User: What is the target, and where does the binder sit?

Model: It is a putative restriction endonuclease from Actinomycetes, possibly just one domain. The site is a largely hydrophobic surface formed by a helix and a neighboring strand. All structures and binding outcomes here come from computation, with nothing measured.

User: The target sequence is: MSAGPVAPAWMHEHVTAEQYDSWSEEQCAGIEIVDGMVVVSPSASKRRNRLARILANALDSAAGREWNADTDFDVRLQDVPLSNRRPDVVVHRADAIDVTPTRPEHVLLVVEAAAPFPVEVDLGAV

The starting 78-residue minibinder is: SSSADDFRLSVEPLRPPRERRRREELSEREREQQRRFHEAFARFMETGDERALREALRIAERFPYYSKRGAFQIRLEL

Backbone model:
């Protein structure tokens, strides 16, 4: 008895923007898509979440009225192959607040934090 | 507190490099602006000086490195 390799269909397929956009918010939580491939992100530590909040507040205050700094949403880098990230902080145009998905042309910068960070970094002039 | 007593700051394009074949090399002017951004943002992270953060944002707004697609990614690591 001989059997050739059997690969599940999903191993040869990429998640498309249409597929991703059909998923519920619960299904999309905690994942990113890199060139069509699902990447699962571990839950962020308290330290990482705190840094993201403090930086977002500081960036929002410093950026003026044309920009907002916000957290916890998708940035769609490209549709094909799908690349969809969730940076810790996104500084985006204020007039794009209701645009979904957020795209690079509306983004000034993003911050990606890797734990652990020094807790005594004082960002207090927010 | 352990080996993470310092932080690492890097500035990178938001988009993956292979989508920007023509932008793998920065001009000398662009590298200078990236350096200025990095220094201002690092000063903010080290001192909390909001003026440094505003300077970094002003640079990002005027000189989007990798320009047409318009974003910096700041990576803060151990």

How do they meet?

Model: The binder's second helix lies against target Ala58, Leu59, Ala62 and Trp67. Its second strand pairs with the target backbone from Leu108 to Ala114. Each variant carries replacements in the binder and is compared with the incumbent, the best design so far.

User: In what direction, if any, would Arg18 to Glu with Leu53 to Phe move binding?

Model: Sharply downward, by prediction, and no reliable pose emerges. Binder Arg18, in a loop, has no stable contact, whereas Leu53 in the second helix rests on target Ala58, Leu59 and Ala62. A bulky ring may not fit there, though the charge reversal could also contribute.

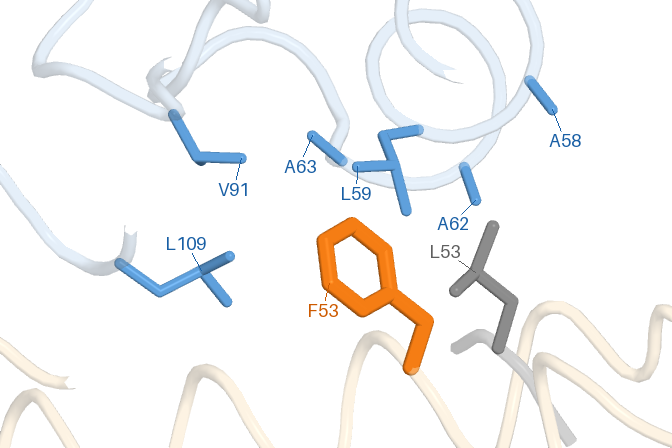
Leu53 to Phe near target Ala58, Leu59 and Ala62, with the old side chain gray, the new one orange and target residues blue. Dashes in these pictures mark polar contacts in a single prediction; the discussion ignores those that don't recur across predictions.

User: Does Glu19 to Leu improve or worsen predicted binding?

Model: Neither; it looks neutral. This loop position has no lasting target contact with either side chain. The pose moves, bringing binder Tyr66 against target Glu105 and binder Leu76 against target Leu51, while binder Leu14 leaves target Pro104.

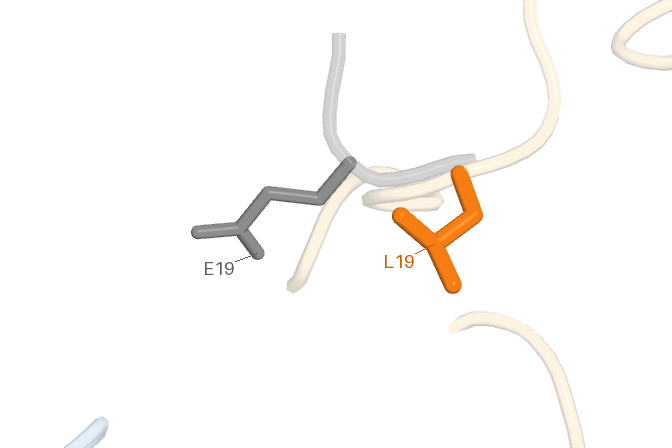
Glu19 to Leu, with the old binder overlaid on the new pose and no target residue nearby.

User: Is Ala4 to Val expected to be affinity-enhancing or affinity-reducing?

Model: Expected to be neither. Both residues sit free of the target near the binder's N-terminus, so the extra hydrophobic bulk has nothing to cover. The pose shifts, again parting binder Leu14 from target Pro104.

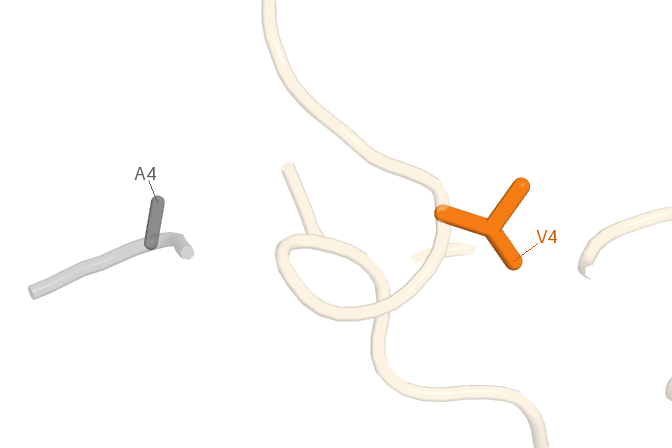
Ala4 to Val, with the old binder overlaid on the new pose and no target residue nearby.

User: Does Phe41 to Gln with Gly48 to Ile retain, exceed or fall short of the incumbent's binding?

Model: It is predicted to fall far short, with no dependable pose. Binder Phe41 in the first helix only grazes target Leu59, and loop residue Gly48 has no regular partner, so contacts explain little. Losing an aromatic group or a flexible glycine might disturb the binder's own fold.

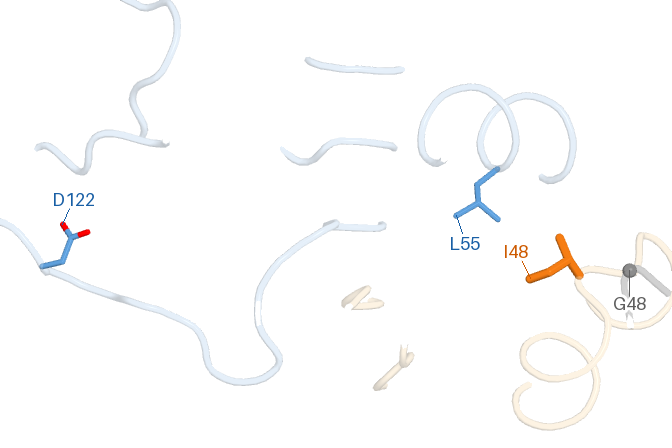
Gly48 to Ile near target Leu55 and Asp122.

User: Briefly: Leu57 to Ala and binding?

Model: Impairs it greatly in the model, which no longer settles on a pose. Binder Leu57, in the second helix, nestles against target Leu59, Ala62 and Ala63. Alanine probably cannot reach across that nonpolar patch. As the sole replacement, it shows how much the prediction depends on this leucine.

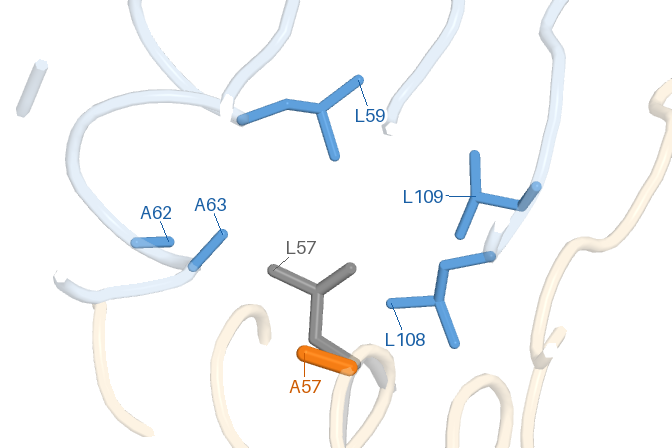
Leu57 to Ala, overlaid on the earlier pose, near target Leu59, Ala62 and Ala63.

User: Which way, if any, would Pro64 to Arg move binding?

Model: Upward, by prediction, and this variant becomes the incumbent. Binder Pro64, in the second helix, has no stable contact. Arginine lies against target Trp67 and Leu108 and hydrogen-bonds to the backbone of Glu105 and Val107, despite the nearby positive charge of target Arg93. In the shifted pose, binder Gln73 hydrogen-bonds to target Glu112, and binder Leu14 leaves target Pro104. The gain could come from the new contacts or from removing proline, which constrains the backbone and lacks an amide hydrogen.

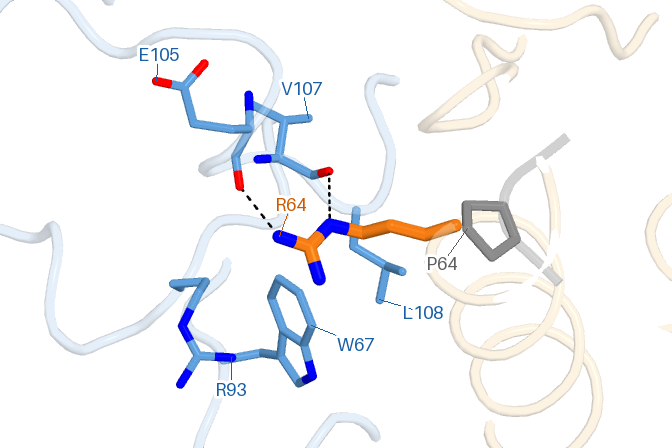
Pro64 to Arg among target Trp67, Arg93, Glu105, Val107 and Leu108.

User: Can you tell me whether Phe7 to Tyr with Glu77 to Arg improves or worsens binding?

Model: Neither; the prediction is neutral, so both are left behind. Binder loop position 7 stays clear of the target. In the second strand, Glu77 rests on target Ala115 and Pro116, while arginine only brushes Ala114 and Pro116. A new backbone hydrogen bond between binder Leu78 and target Ala114 may compensate.

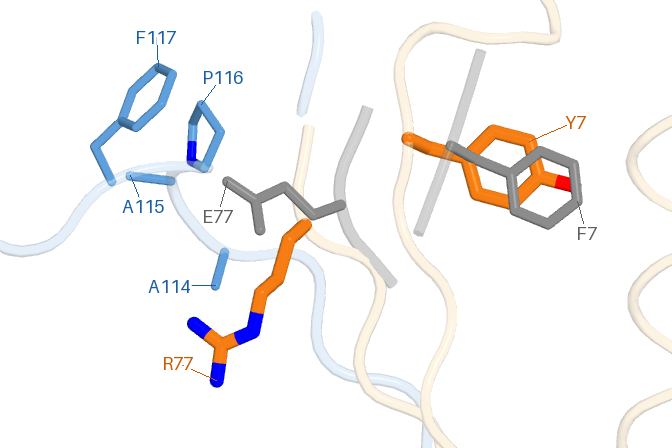
Glu77 to Arg and Phe7 to Tyr, with target Ala114, Ala115, Pro116 and Phe117.

User: Should Phe72 to Gln with Leu76 to Ala enhance or reduce affinity?

Model: It is expected to reduce it greatly. In the second strand, binder Phe72 makes backbone hydrogen bonds with target Leu108 and Val110, and binder Leu76 with target Glu112 and Ala114. All these disappear as the binder repositions, with its Phe7 meeting target Arg47, Arg48 and Ala113. The new residues could form the same backbone bonds, so I infer that the larger hydrophobic side chains help hold the strand in place. Either replacement could be responsible.

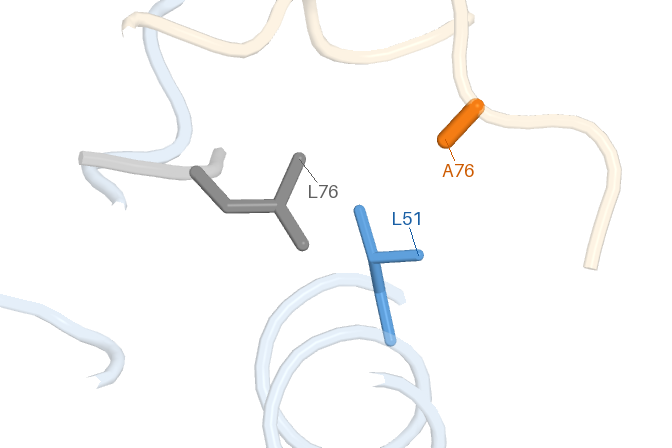
Leu76 to Ala near target Leu51, with the old binder overlaid on the new pose.

User: Does Leu14 to Tyr with Arg75 to His retain, exceed or fall short of the incumbent's binding?

Model: Retains it, as modelled. In the binder's loop, tyrosine keeps leucine's contacts with target Leu77 and Val110 and adds Val107. In the strand, histidine removes a like-charge encounter with target Arg85 and leans on target Glu112. Binder Pro17 and Arg18 reach target Gln78, but binder Gln73 loses its hydrogen bond to Glu112. The changes may simply balance.

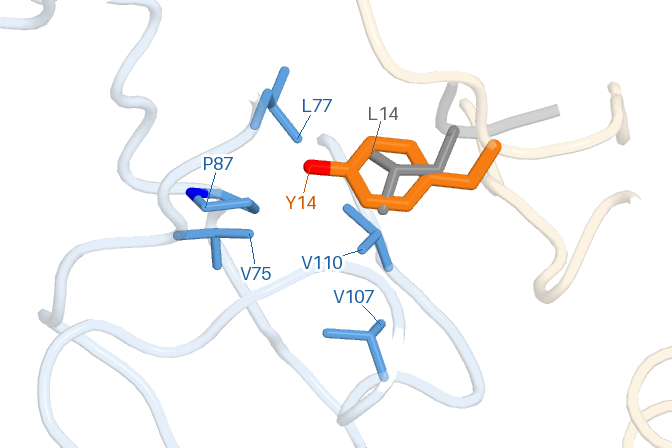
Leu14 to Tyr near target Leu77, Val107 and Val110.

User: Briefly: Glu61 to Asp and binding?

Model: No predicted effect. From the second helix, binder Glu61 hydrogen-bonds to target Trp67 and lies against Leu108; the shorter aspartate hardly reaches either. Binder Phe72 and Gln73 also lose hydrogen bonds to target Leu108 and Glu112, respectively. These bonds appear dispensable here.

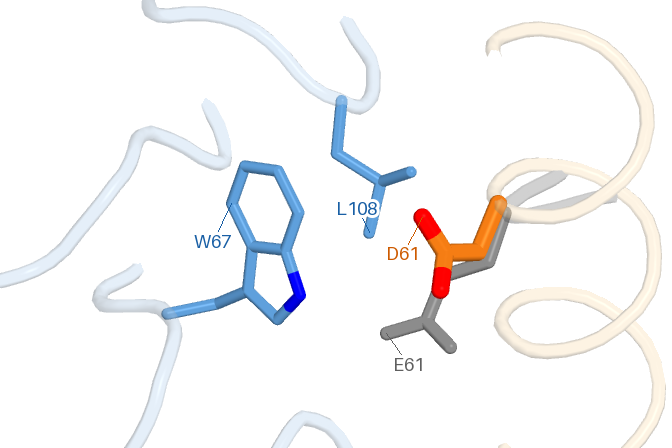
Glu61 to Asp beside target Trp67 and Leu108.

User: In what direction would Arg8 to His with Ile74 to Lys move binding, if at all?

Model: Steeply downward in the prediction. Binder Ile74 sits mid-strand against target Leu109 and Val111, with backbone hydrogen bonds to Val110 and Glu112. Lysine keeps none of this. The binder moves, and position 8 in its first strand trades contact with target Phe117 for a backbone bond to Ala114. The cost of burying a charge against hydrophobic residues is the likely cause, although the lysine is not tested alone.

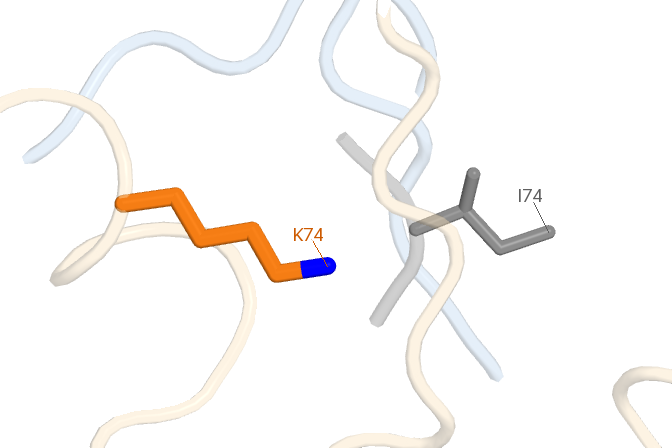
Ile74 to Lys, with the old binder overlaid on the new pose and no target residue nearby.

User: Does His38 to Tyr improve or worsen binding?

Model: Neither; it looks neutral in the model. Neither ring engages the target from this spot in the first helix. Hydrogen bonds from binder Glu50 to target Ser61 and from binder Gln73 to target Glu112 drop out at no evident cost.

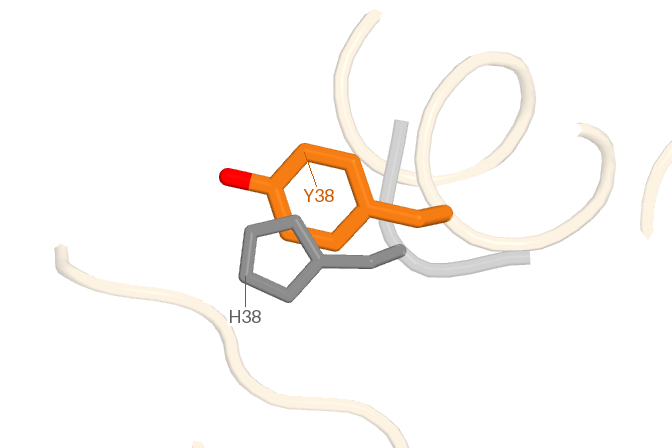
His38 to Tyr, with no target residue close enough to draw.

User: Is Phe37 to Leu with Phe72 to Tyr expected to enhance or reduce affinity?

Model: Expected to reduce it. Binder Phe37 reaches target Leu109 from the first helix, and leucine loses that contact. Binder Tyr72 keeps the backbone bond to target Val110 but loses the one to Leu108. Binder Glu50 newly touches target Ala62. A smaller side chain and an added hydroxyl may both suit this nonpolar area poorly, but their effects cannot be separated.

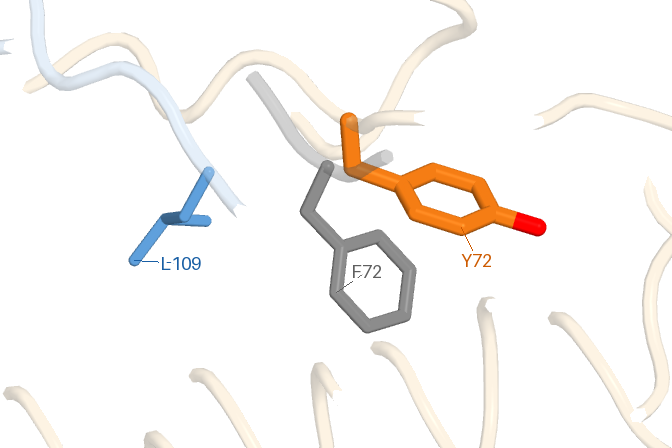
Phe72 to Tyr beside target Leu109.

User: Does Arg75 to Ala with Leu76 to Ile retain, exceed or fall short of the incumbent's binding?

Model: It is predicted to retain it, and neither replacement is kept. Binder Ala75 avoids the repulsion from target Arg85 and scarcely touches Glu112. Binder Ile76 preserves the backbone bonds to target Glu112 and Ala114 and adds packing against Leu51 and Val111. Binder Glu50 and Gln73 lose their hydrogen bonds, and overall the added packing brings no clear gain.

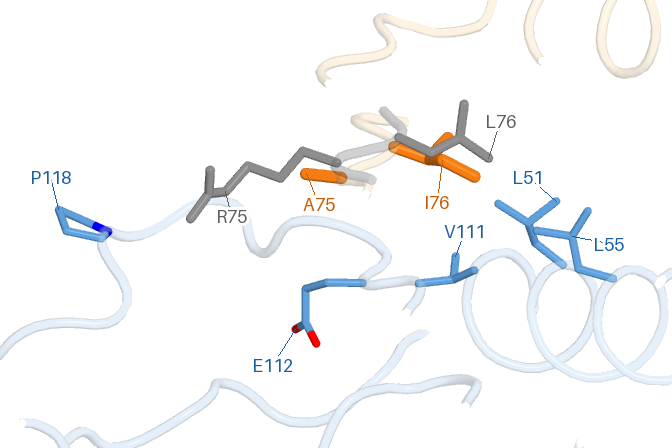
Leu76 to Ile and Arg75 to Ala near target Leu51, Val111 and Glu112.

User: Briefly: Arg64 to Ser and binding?

Model: No effect is predicted. Serine only skims target Leu108, giving up arginine's contact with target Trp67 and its hydrogen bonds, while escaping the charge of target Arg93. This suggests that the earlier gain owes more to removing proline than to arginine's particular contacts. The incumbent keeps Arg64.

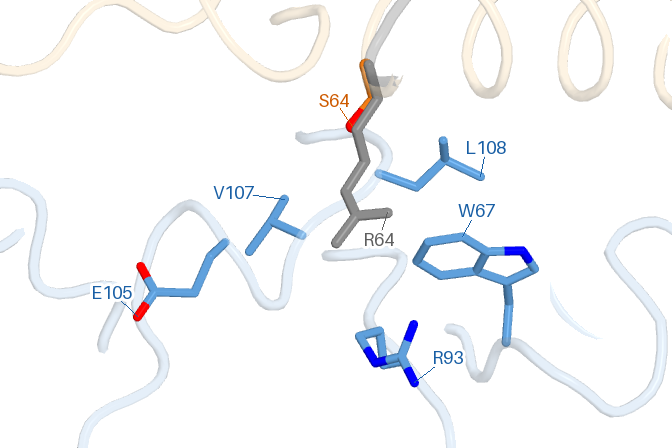
Arg64 to Ser near target Trp67, Arg93 and Leu108.

User: Which way, if any, would Arg8 to Lys move binding?

Model: No direction; predicted binding stays put. Lysine keeps the charge in the binder's first strand but loses arginine's contact with target Phe117. That contact seems unimportant, which fits Lys74 being the main trouble in the earlier pair.

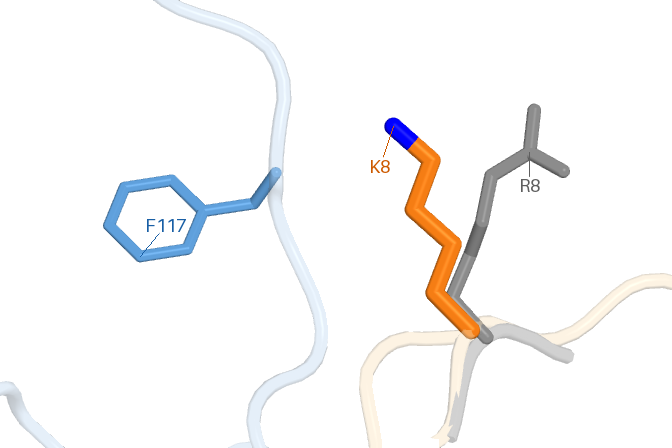
Arg8 to Lys near target Phe117.

User: Can you tell me whether Gln73 to Leu with Leu76 to Ile improves or worsens binding?

Model: Improves it, by prediction, and both replacements enter the incumbent. Binder Gln73 touches target Val110 and hydrogen-bonds to Glu112; leucine packs against both. Binder Ile76 again adds target Leu51 and Val111 while keeping its backbone bonds. Elsewhere, binder Pro17 meets target Val34 and binder Arg69 meets target Glu105, while binder Glu50 loses its bond to target Ser61. Since Ile76 gives no gain alongside Ala75, the nonpolar Leu73 may matter, but it is never tested alone.

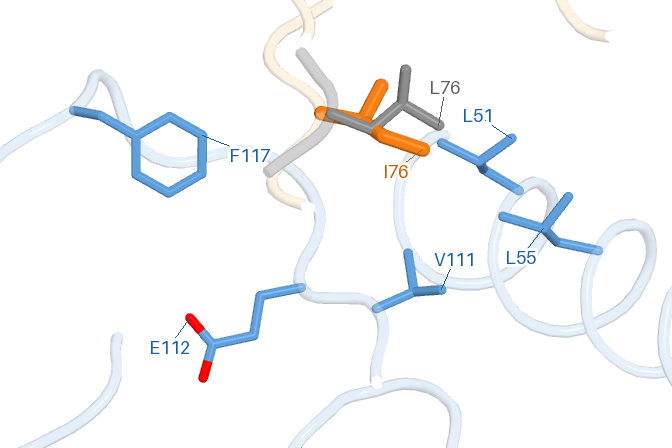
Leu76 to Ile near target Leu51, Leu55, Val111 and Glu112.

User: Which design is best overall?

Model: The one carrying Pro64 to Arg, Gln73 to Leu and Leu76 to Ile. Its predicted binding is far better than the start's, and its interface is modelled with confidence.

Its sequence is: SSSADDFRLSVEPLRPPRERRRREELSEREREQQRRFHEAFARFMETGDERALREALRIAERFRYYSKRGAFLIRIEL

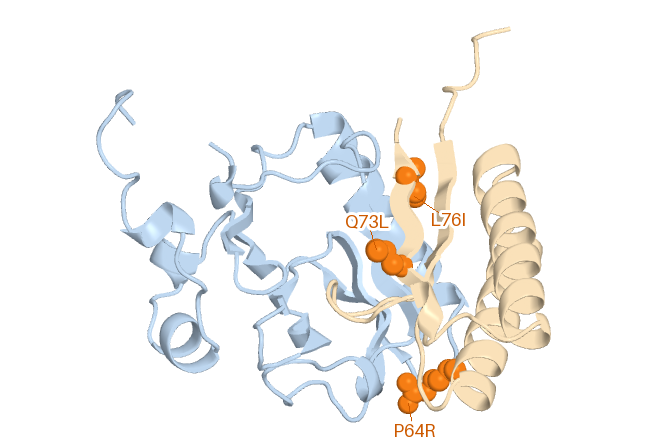
The final complex, with the target pale blue, the binder pale orange and changed side chains as orange spheres.

User: What does this target want from a binder?

Model: The predictions favor a hydrophobic strand paired with target Leu108 through Ala114: Phe at binder position 72, Ile at 74, and Leu or Ile at 76, with Leu73 and Ile76 together doing best. They also favor helix leucines at binder positions 53 and 57 against target Leu59 and Ala62, with the clearest evidence for Leu57. Phe37 covers target Leu109, and Arg or Ser serves at binder position 64.

They disfavor shrinking Leu57 and having proline at 64. Less certainly, because the evidence comes from paired replacements, avoid a ring at 53, a charge at 74, a more polar residue at 72, a smaller one at 37 or 76, and replacing Phe41 and Gly48 together. Peripheral positions and individual side-chain hydrogen bonds appear to matter much less than the hydrophobic packing and strand pairing.